# Mutating a nanobody against a head-tail adaptor protein

The target is a head-tail adaptor protein from Hyphomicrobiales, possibly just one domain of it.

Target sequence: MSETTFMKVDGLEGDAREPRDYVGWFKVEKFTWDRAENIQFGEGKDVDAIVTIAGGKYASPFYKFRTSHESINRVELHVIDRGNLEQSIELSDVVVIDYGRAGETKLKTQLIELRLNATRALVKGG

Starting nanobody: QVQLVESGGGLVQAGGSLRLSCTASGYSSPFTRMAWYRQAPGKERELVAAITRSGSTEYADSVKGRFTISRDNTKNTVSLQMDSLKPEDTAVYYCNAKAVDDARKVRVEFWGQGTQVTVSS

Predicted starting complex, target first:
Amino acid sequence: MSETTFMKVDGLEGDAREPRDYVGWFKVEKFTWDRAENIQFGEGKDVDAIVTIAGGKYASPFYKFRTSHESINRVELHVIDRGNLEQSIELSDVVVIDYGRAGETKLKTQLIELRLNATRALVKGG
Amino acid sequence: QVQLVESGGGLVQAGGSLRLSCTASGYSSPFTRMAWYRQAPGKERELVAAITRSGSTEYADSVKGRFTISRDNTKNTVSLQMDSLKPEDTAVYYCNAKAVDDARKVRVEFWGQGTQVTVSS
Repeated sequence: MSETTFMKVDGLEGDAREPRDYVGWFKVEKFTWDRAENIQFGEGKDVDAIVTIAGGKYASPFYKFRTSHESINRVELHVIDRGNLEQSIELSDVVVIDYGRAGETKLKTQLIELRLNATRALVKGG
Repeated sequence: QVQLVESGGGLVQAGGSLRLSCTASGYSSPFTRMAWYRQAPGKERELVAAITRSGSTEYADSVKGRFTISRDNTKNTVSLQMDSLKPEDTAVYYCNAKAVDDARKVRVEFWGQGTQVTVSS
């Protein structure tokens, strides 16, 4: 019920400052899959992850990745429920396909939606 | 019509070296990632090494320290320097290149025909 998702992106500093294990990760407001059925081609699968994060200083590098289409080697998501790891997701060879506004938080923080394409996804239960 | 042209394969004794090269042409957008894969008989194709436009690299554990990938973005050429070759490196090596079709919001991928590398003991 009380789930929290954190995302680690190779080479980037995220906005999370708690809990201790996720300092420097991105706090994910919403996460869904798109095109997940097209998974695993030898070394990888072609999937889209739709990730919503807070805009601002920590999100701005994703705009640069959107415009350059530079590949990110690894993106990792952890779904935590009441302190327990429920799901671990490792995305490999990730590009930012799209970047856009996705509303605001109650504190008026702009939300940014990212479409991340990965050639491989490894999904594990906690 | 995108073409990936591979060269540099062949027969070499264990402990020797080979350099693979692949030139990609015919696509209008920059290739975001270029890679070498290999497939030995009876095995699945596996990633050997990959390199992004900015030079970030990834290597299979089995080749770390022995193989070096590099790329020339002006020529769209990717190379794989293979040192300290072992019989288990014997495989068909495939060049791979990926780009983004920005108008369609999709990833696209291209493969070479493969080049045989044979390492004799």

The site spans the target's helical Arg66, a loop from His69 to Asn73, and Asp93 with the nearby strand residues Val95, Ile97, Asp98, Asn117 and Thr119. Numbering is sequential along each chain and follows no antibody scheme. All structures here are predictions, and every binding outcome is inferred from them without measurement.

Each round mutates the template, the best nanobody so far. Mutated residues are always the nanobody's, and their contact partners are the target's.

## Round 1: S56N/D102R

Ser56 in CDR2 hydrogen-bonds to target Asn73, while Asp102 in CDR3 forms a salt bridge with Arg66 and contacts His69. The mutant is less likely to bind, by the model. Asn56 only grazes the target. Arg102 gains backbone hydrogen bonds but puts a positive charge beside Arg66, a plausible source of repulsion.

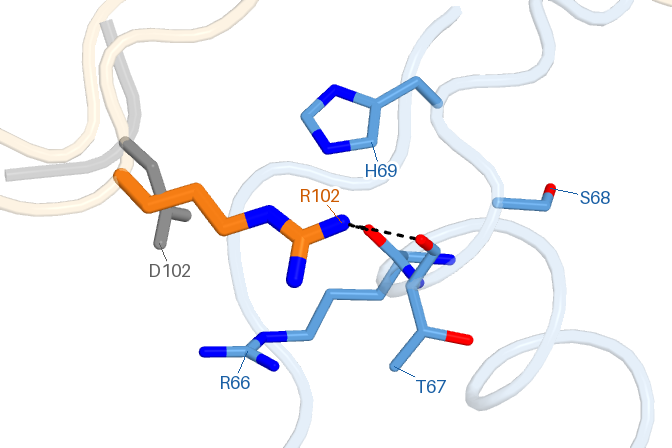
D102R near target Arg66 and His69, with the old side chain gray, the new one orange and target residues blue. The close-ups each come from a single predicted structure, whose polar contacts are dashed; the discussion ignores those that don't recur across predictions.

## Round 2: T52S/S56T

In CDR2, Thr52 hydrogen-bonds to target Glu70 and rests against Ser71, and Ser56 bonds to Asn73. Predicted affinity is about unchanged, so the template stays. Ser52 keeps the Glu70 bond, which may suffice, although Thr56 and the nanobody's Arg33 lose their bonds to Asn73.

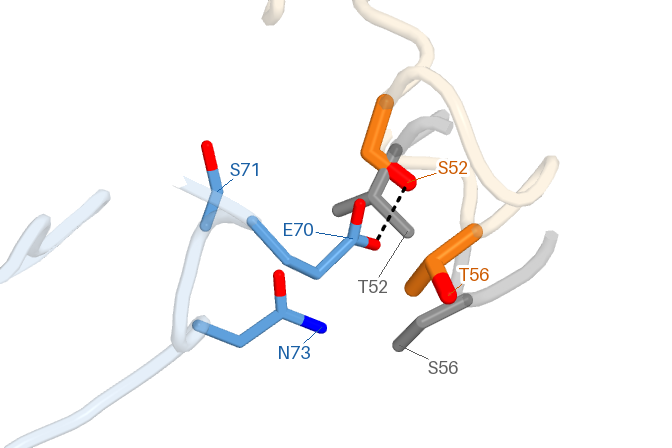
T52S/S56T with target Glu70, Ser71 and Asn73.

## Round 3: E58Q/K105E

Glu58 in CDR2 pairs with target Arg74, and Lys105 in CDR3 pairs with Asp98 while touching Ile97. These mutations are expected to reduce affinity. Both salt bridges disappear and Glu105 faces the like-charged Asp98, so either change could be responsible.

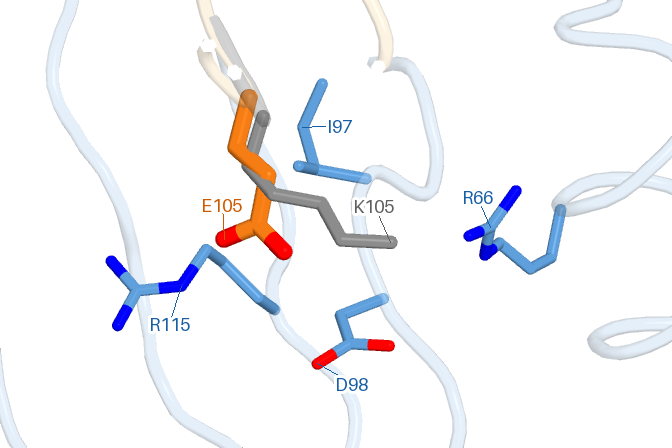
K105E with target Arg66, Ile97, Asp98 and Arg115.

## Round 4: T32Y/E58N

Thr32 in CDR1 sits against target His69, and Glu58 bridges to Arg74. By the model, this variant is far less likely to bind. It has no reliable placement on the target, so crowding by the large tyrosine is only a guess.

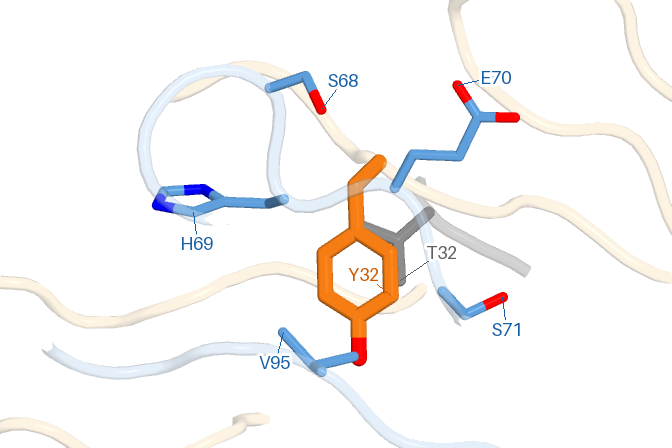
T32Y with target His69, Ser71 and Val95.

## Round 5: A99S/V100W

In CDR3, Ala99 makes no lasting contact, while Val100 touches target His69 and Ile97. The model finds binding about as likely as before, and the template is kept. Ser99 stays uninvolved. Trp100 also reaches Val95 and Asn117, but the nanobody's Lys98 leaves Thr119, perhaps offsetting the added packing.

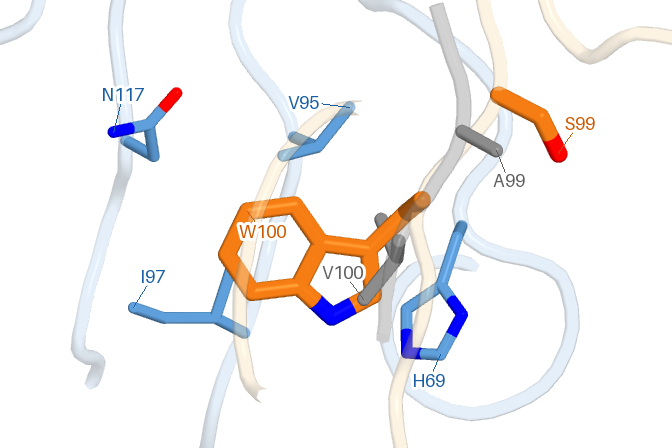
A99S/V100W with target His69, Val95, Ile97 and Asn117.

## Round 6: R33Q/V100Q

Arg33 in CDR1 bridges to target Asp93 and hydrogen-bonds to Ser71 and Asn73, while Val100 lies against His69 and Ile97. Glutamine at both positions is expected to reduce affinity. The nanobody docks differently, with Gln33 off the target and Gln100 against Ile97 and Asp98. Losing a charge and a hydrophobic contact together probably unsettles the original arrangement.

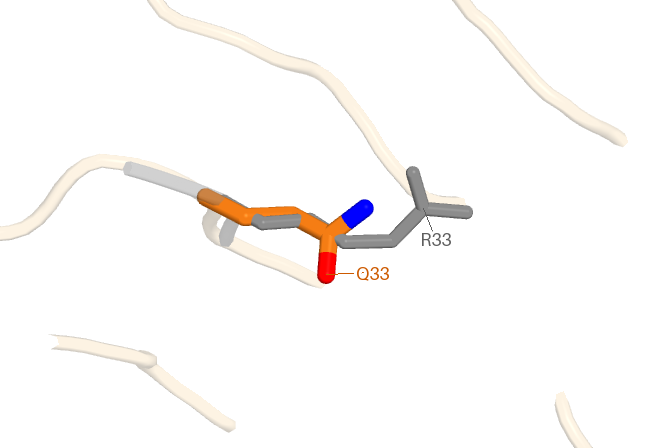
R33Q, with the old nanobody laid onto the new pose and no target residue close enough to draw.

## Round 7: K98L/D102E

Lys98 in CDR3 pairs with target Asp93 and touches Thr119, and Asp102 pairs with Arg66. Binding becomes less likely, by the model. Glu102 preserves the aspartate's contacts, whereas Leu98 cannot form a salt bridge. That suggests the lost lysine matters, though the nanobody's Arg33 and Glu58 also shed contacts.

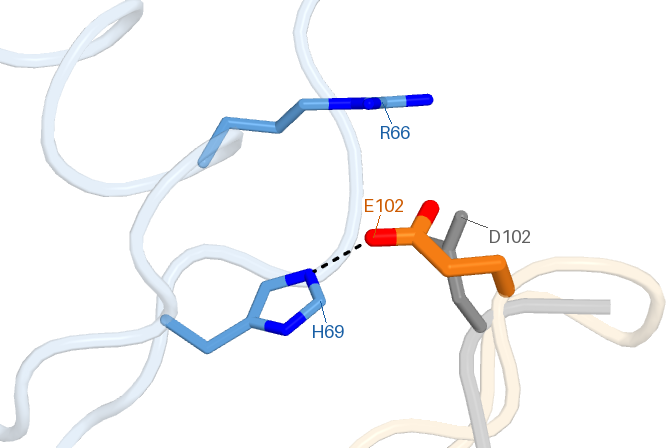
D102E with target Arg66 and His69.

## Round 8: T52N/E109M

Thr52 contacts target Glu70 and Ser71, while Glu109 in CDR3 has no stable partner. The pair is expected to enhance affinity, and both mutations enter the template.

Asn52 hydrogen-bonds to Ser71, and Met109 still lacks a partner. Elsewhere, the nanobody's Lys98 gains a salt bridge to Asp46, Val100 reaches Val95, and Arg107 bonds to Thr119. Its Arg33 releases Ser71 and Asn73, and Glu58 trades Arg74 for Arg120. A better-seated CDR3 may explain the gain, but neither mutation can be credited alone.

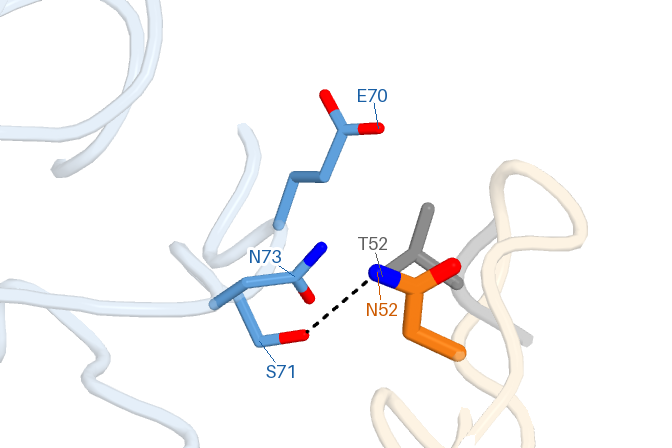
T52N with target Glu70, Ser71 and Asn73.

## Round 9: K98R/D102T

Lys98 now engages target Asp46 and Thr119, while Asp102 still bridges to Arg66. The model makes this mutant less likely to bind. Arg98 retains the Asp46 bridge, but Thr102 merely brushes His69. The missing Arg66 pairing is a likely cost, along with lost hydrogen bonds to Thr119.

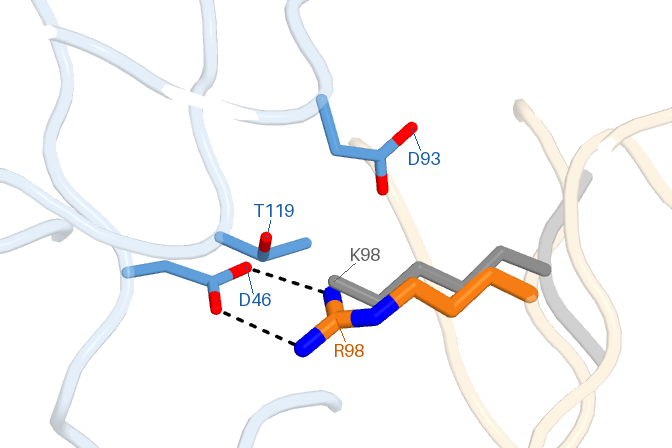
K98R with target Asp46, Asp93 and Thr119.

## Round 10: S54N/E58K

Ser54 in CDR2 skims target Glu70, and Glu58 pairs with Arg120. Affinity is expected to fall. Asn54 fits more closely against Glu70, but Lys58 probably turns attraction to Arg120 into repulsion.

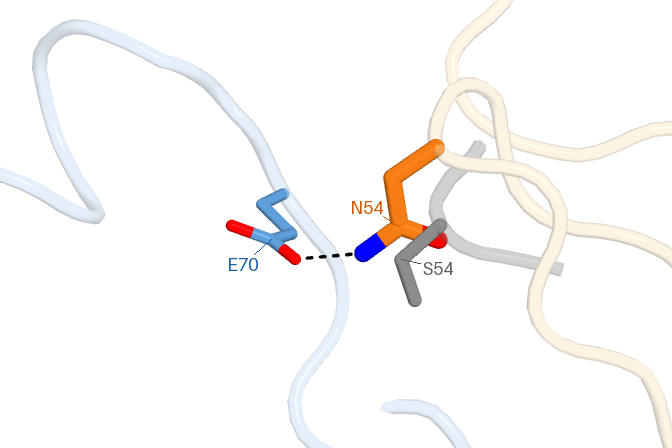
S54N with target Glu70.

## Round 11: T32Q/R33K

Thr32 leans on target His69, and Arg33 both touches and pairs with Asp93. The result is less likely to bind, by the model. Gln32 adds hydrogen bonds to Ser71 and the His69 backbone, and Lys33 keeps the salt bridge. However, the nanobody shifts and its Lys98 loses Asp46 and Thr119, which may outweigh the local gains.

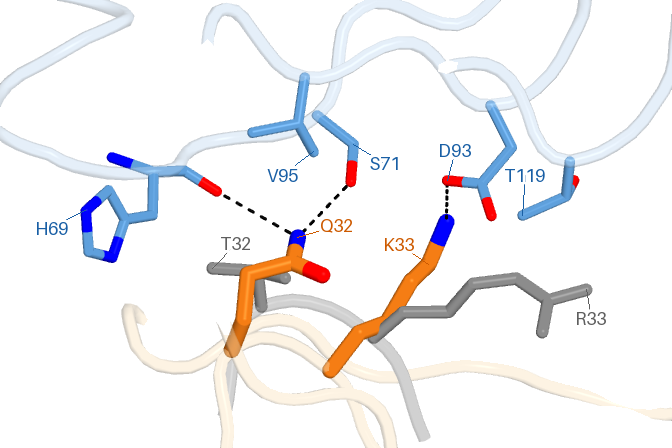
T32Q/R33K with target His69, Ser71 and Asp93.

## Round 12: T32A/S56E

Thr32 contacts target His69, and Ser56 hydrogen-bonds to Asn73. These changes are expected to reduce affinity sharply. Both new residues hardly reach the target, and the nanobody slides, moving its Lys98 from Asp46 to Asp93. Alanine may be too small here, though the added charge at position 56 could also contribute.

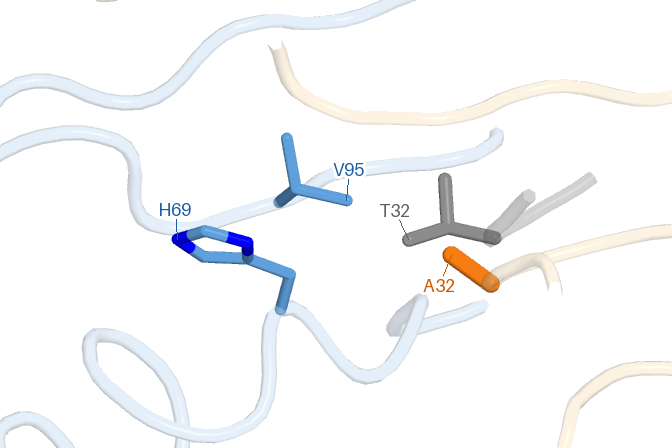
T32A with target His69 and Val95.

## Round 13: R33N/K105R

Arg33 and Lys105 form salt bridges with target Asp93 and Asp98, respectively. By the model, binding is less likely. Arg105 keeps its bridge, but the short, neutral Asn33 cannot. That loss may drive the accompanying shift, which strips contacts from the nanobody's Lys98 and Val100.

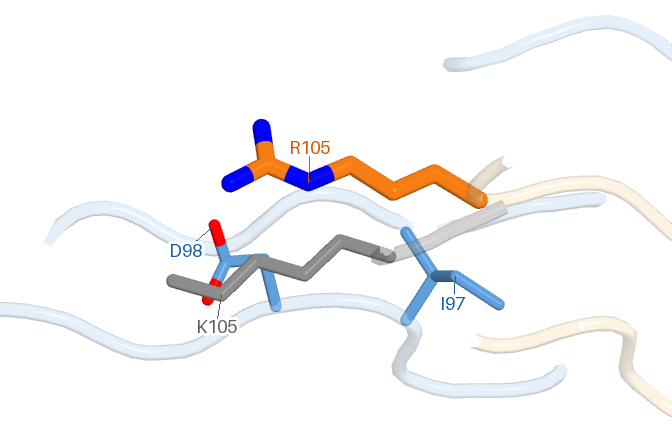
K105R with target Ile97 and Asp98.

## Round 14: T32V/S56G

Thr32, against target His69, and Ser56, bonded to Asn73, both give up a hydroxyl. The variant is much less likely to bind, by the model. No dependable docking emerges, so contacts cannot explain the result.

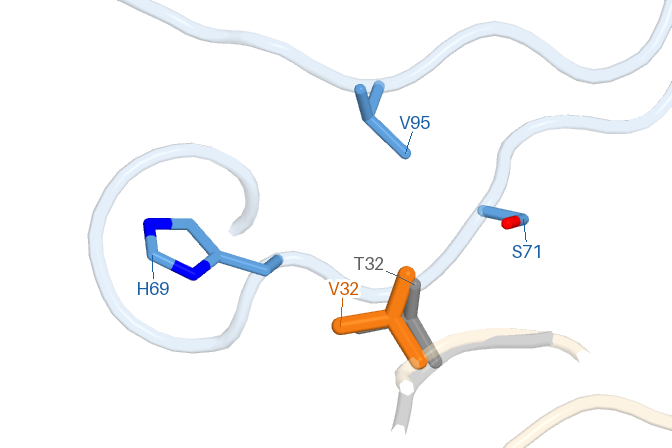
T32V with target His69, Ser71 and Val95.

## Round 15: R33F/D102S

Arg33 pairs with target Asp93, and Asp102 with Arg66. A large reduction in affinity is expected. Phe33 lies against Asp93 and Thr119, and Ser102 hydrogen-bonds to His69, but these neutral contacts apparently cannot replace two salt bridges.

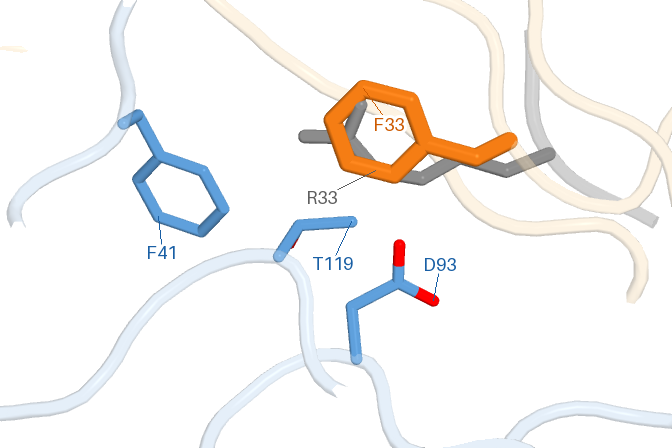
R33F with target Phe41, Asp93 and Thr119.

## Round 16: S29L/R53N

Neither Ser29 in CDR1 nor Arg53 in CDR2 touches the target consistently. The mutant is more likely to bind, by the model, and becomes the template.

Asn53 hydrogen-bonds to the backbone of target His69 and Ser71 and nestles against Glu70, while neighbouring Asn52 settles onto Ser71. A short amide can both donate and accept hydrogen bonds, which probably suits this loop. Leu29 makes no lasting contact, though an indirect contribution remains possible.

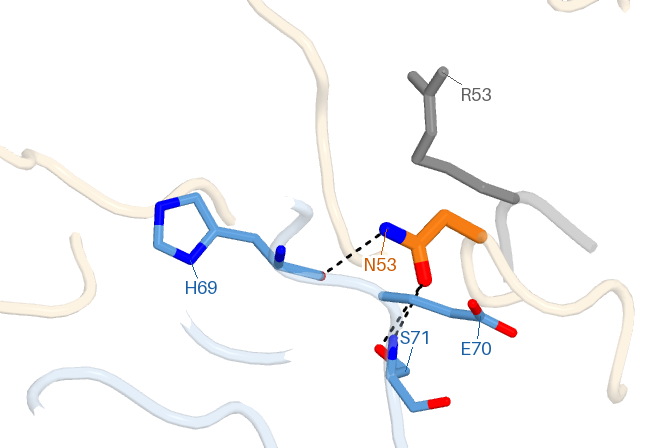
R53N with target His69, Glu70 and Ser71.

## Round 17: V100I/R107S

Val100 covers target His69, Val95 and Ile97. Arg107, also in CDR3, bridges to Asp93, lies on Val95 and hydrogen-bonds to Asn117 and Thr119. The mutations are expected to reduce affinity. Ile100 keeps valine's partners, but Ser107 offers just a hydrogen bond to Asp46, and the nanobody's Lys105 loses its Asp98 bridge. Dismantling the arginine's network is the likelier cause.

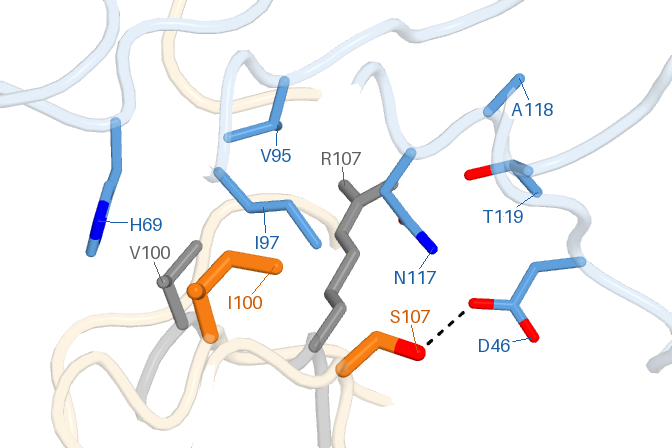
V100I/R107S with target Asp46, His69, Val95, Ile97, Asn117 and Thr119.

## The final design: S29L/T52N/R53N/E109M

The best design combines rounds 8 and 16. By the model, it is far more likely to bind than the start, and its interface is predicted with confidence.

Final sequence: QVQLVESGGGLVQAGGSLRLSCTASGYSLPFTRMAWYRQAPGKERELVAAINNSGSTEYADSVKGRFTISRDNTKNTVSLQMDSLKPEDTAVYYCNAKAVDDARKVRVMFWGQGTQVTVSS

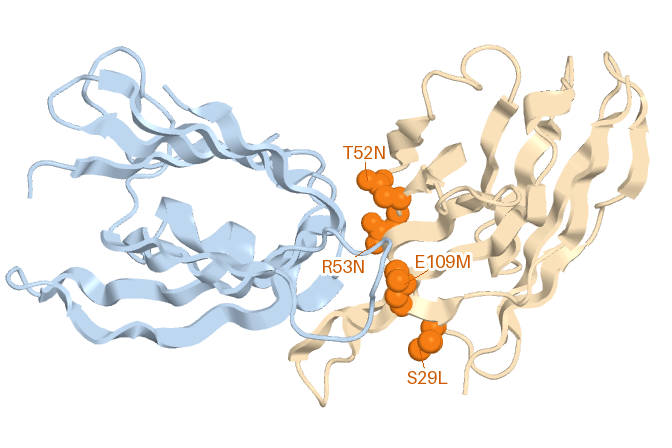
The final complex, with the target pale blue, the nanobody pale orange and the mutated side chains as orange spheres.

## What this target wants

The predictions favor matched charges. On the nanobody, that means Arg33 and Arg107 facing target Asp93, Lys98 facing Asp46, and Lys105 facing Asp98, with acidic Asp102 and Glu58 facing Arg66 and Arg120. Every variant that neutralizes or reverses one of these charges fares worse, although each carries a second mutation.

They also favor short polar side chains in CDR2, notably Asn52 and Asn53, along the target's His69 to Asn73 loop. A hydrophobic residue at nanobody position 100 suits target His69, Val95 and Ile97, and valine appears sufficient. The nanobody's Leu29 and Met109 are carried along without a clear interface role.

The predictions argue against placing like charges together, or adding local contacts that pull CDR3 from its partners. Nanobody Thr32, which ends up against target Val95, seems best left alone: larger, smaller and similarly sized replacements all appear in designs with lower predicted affinity, though none is tested by itself.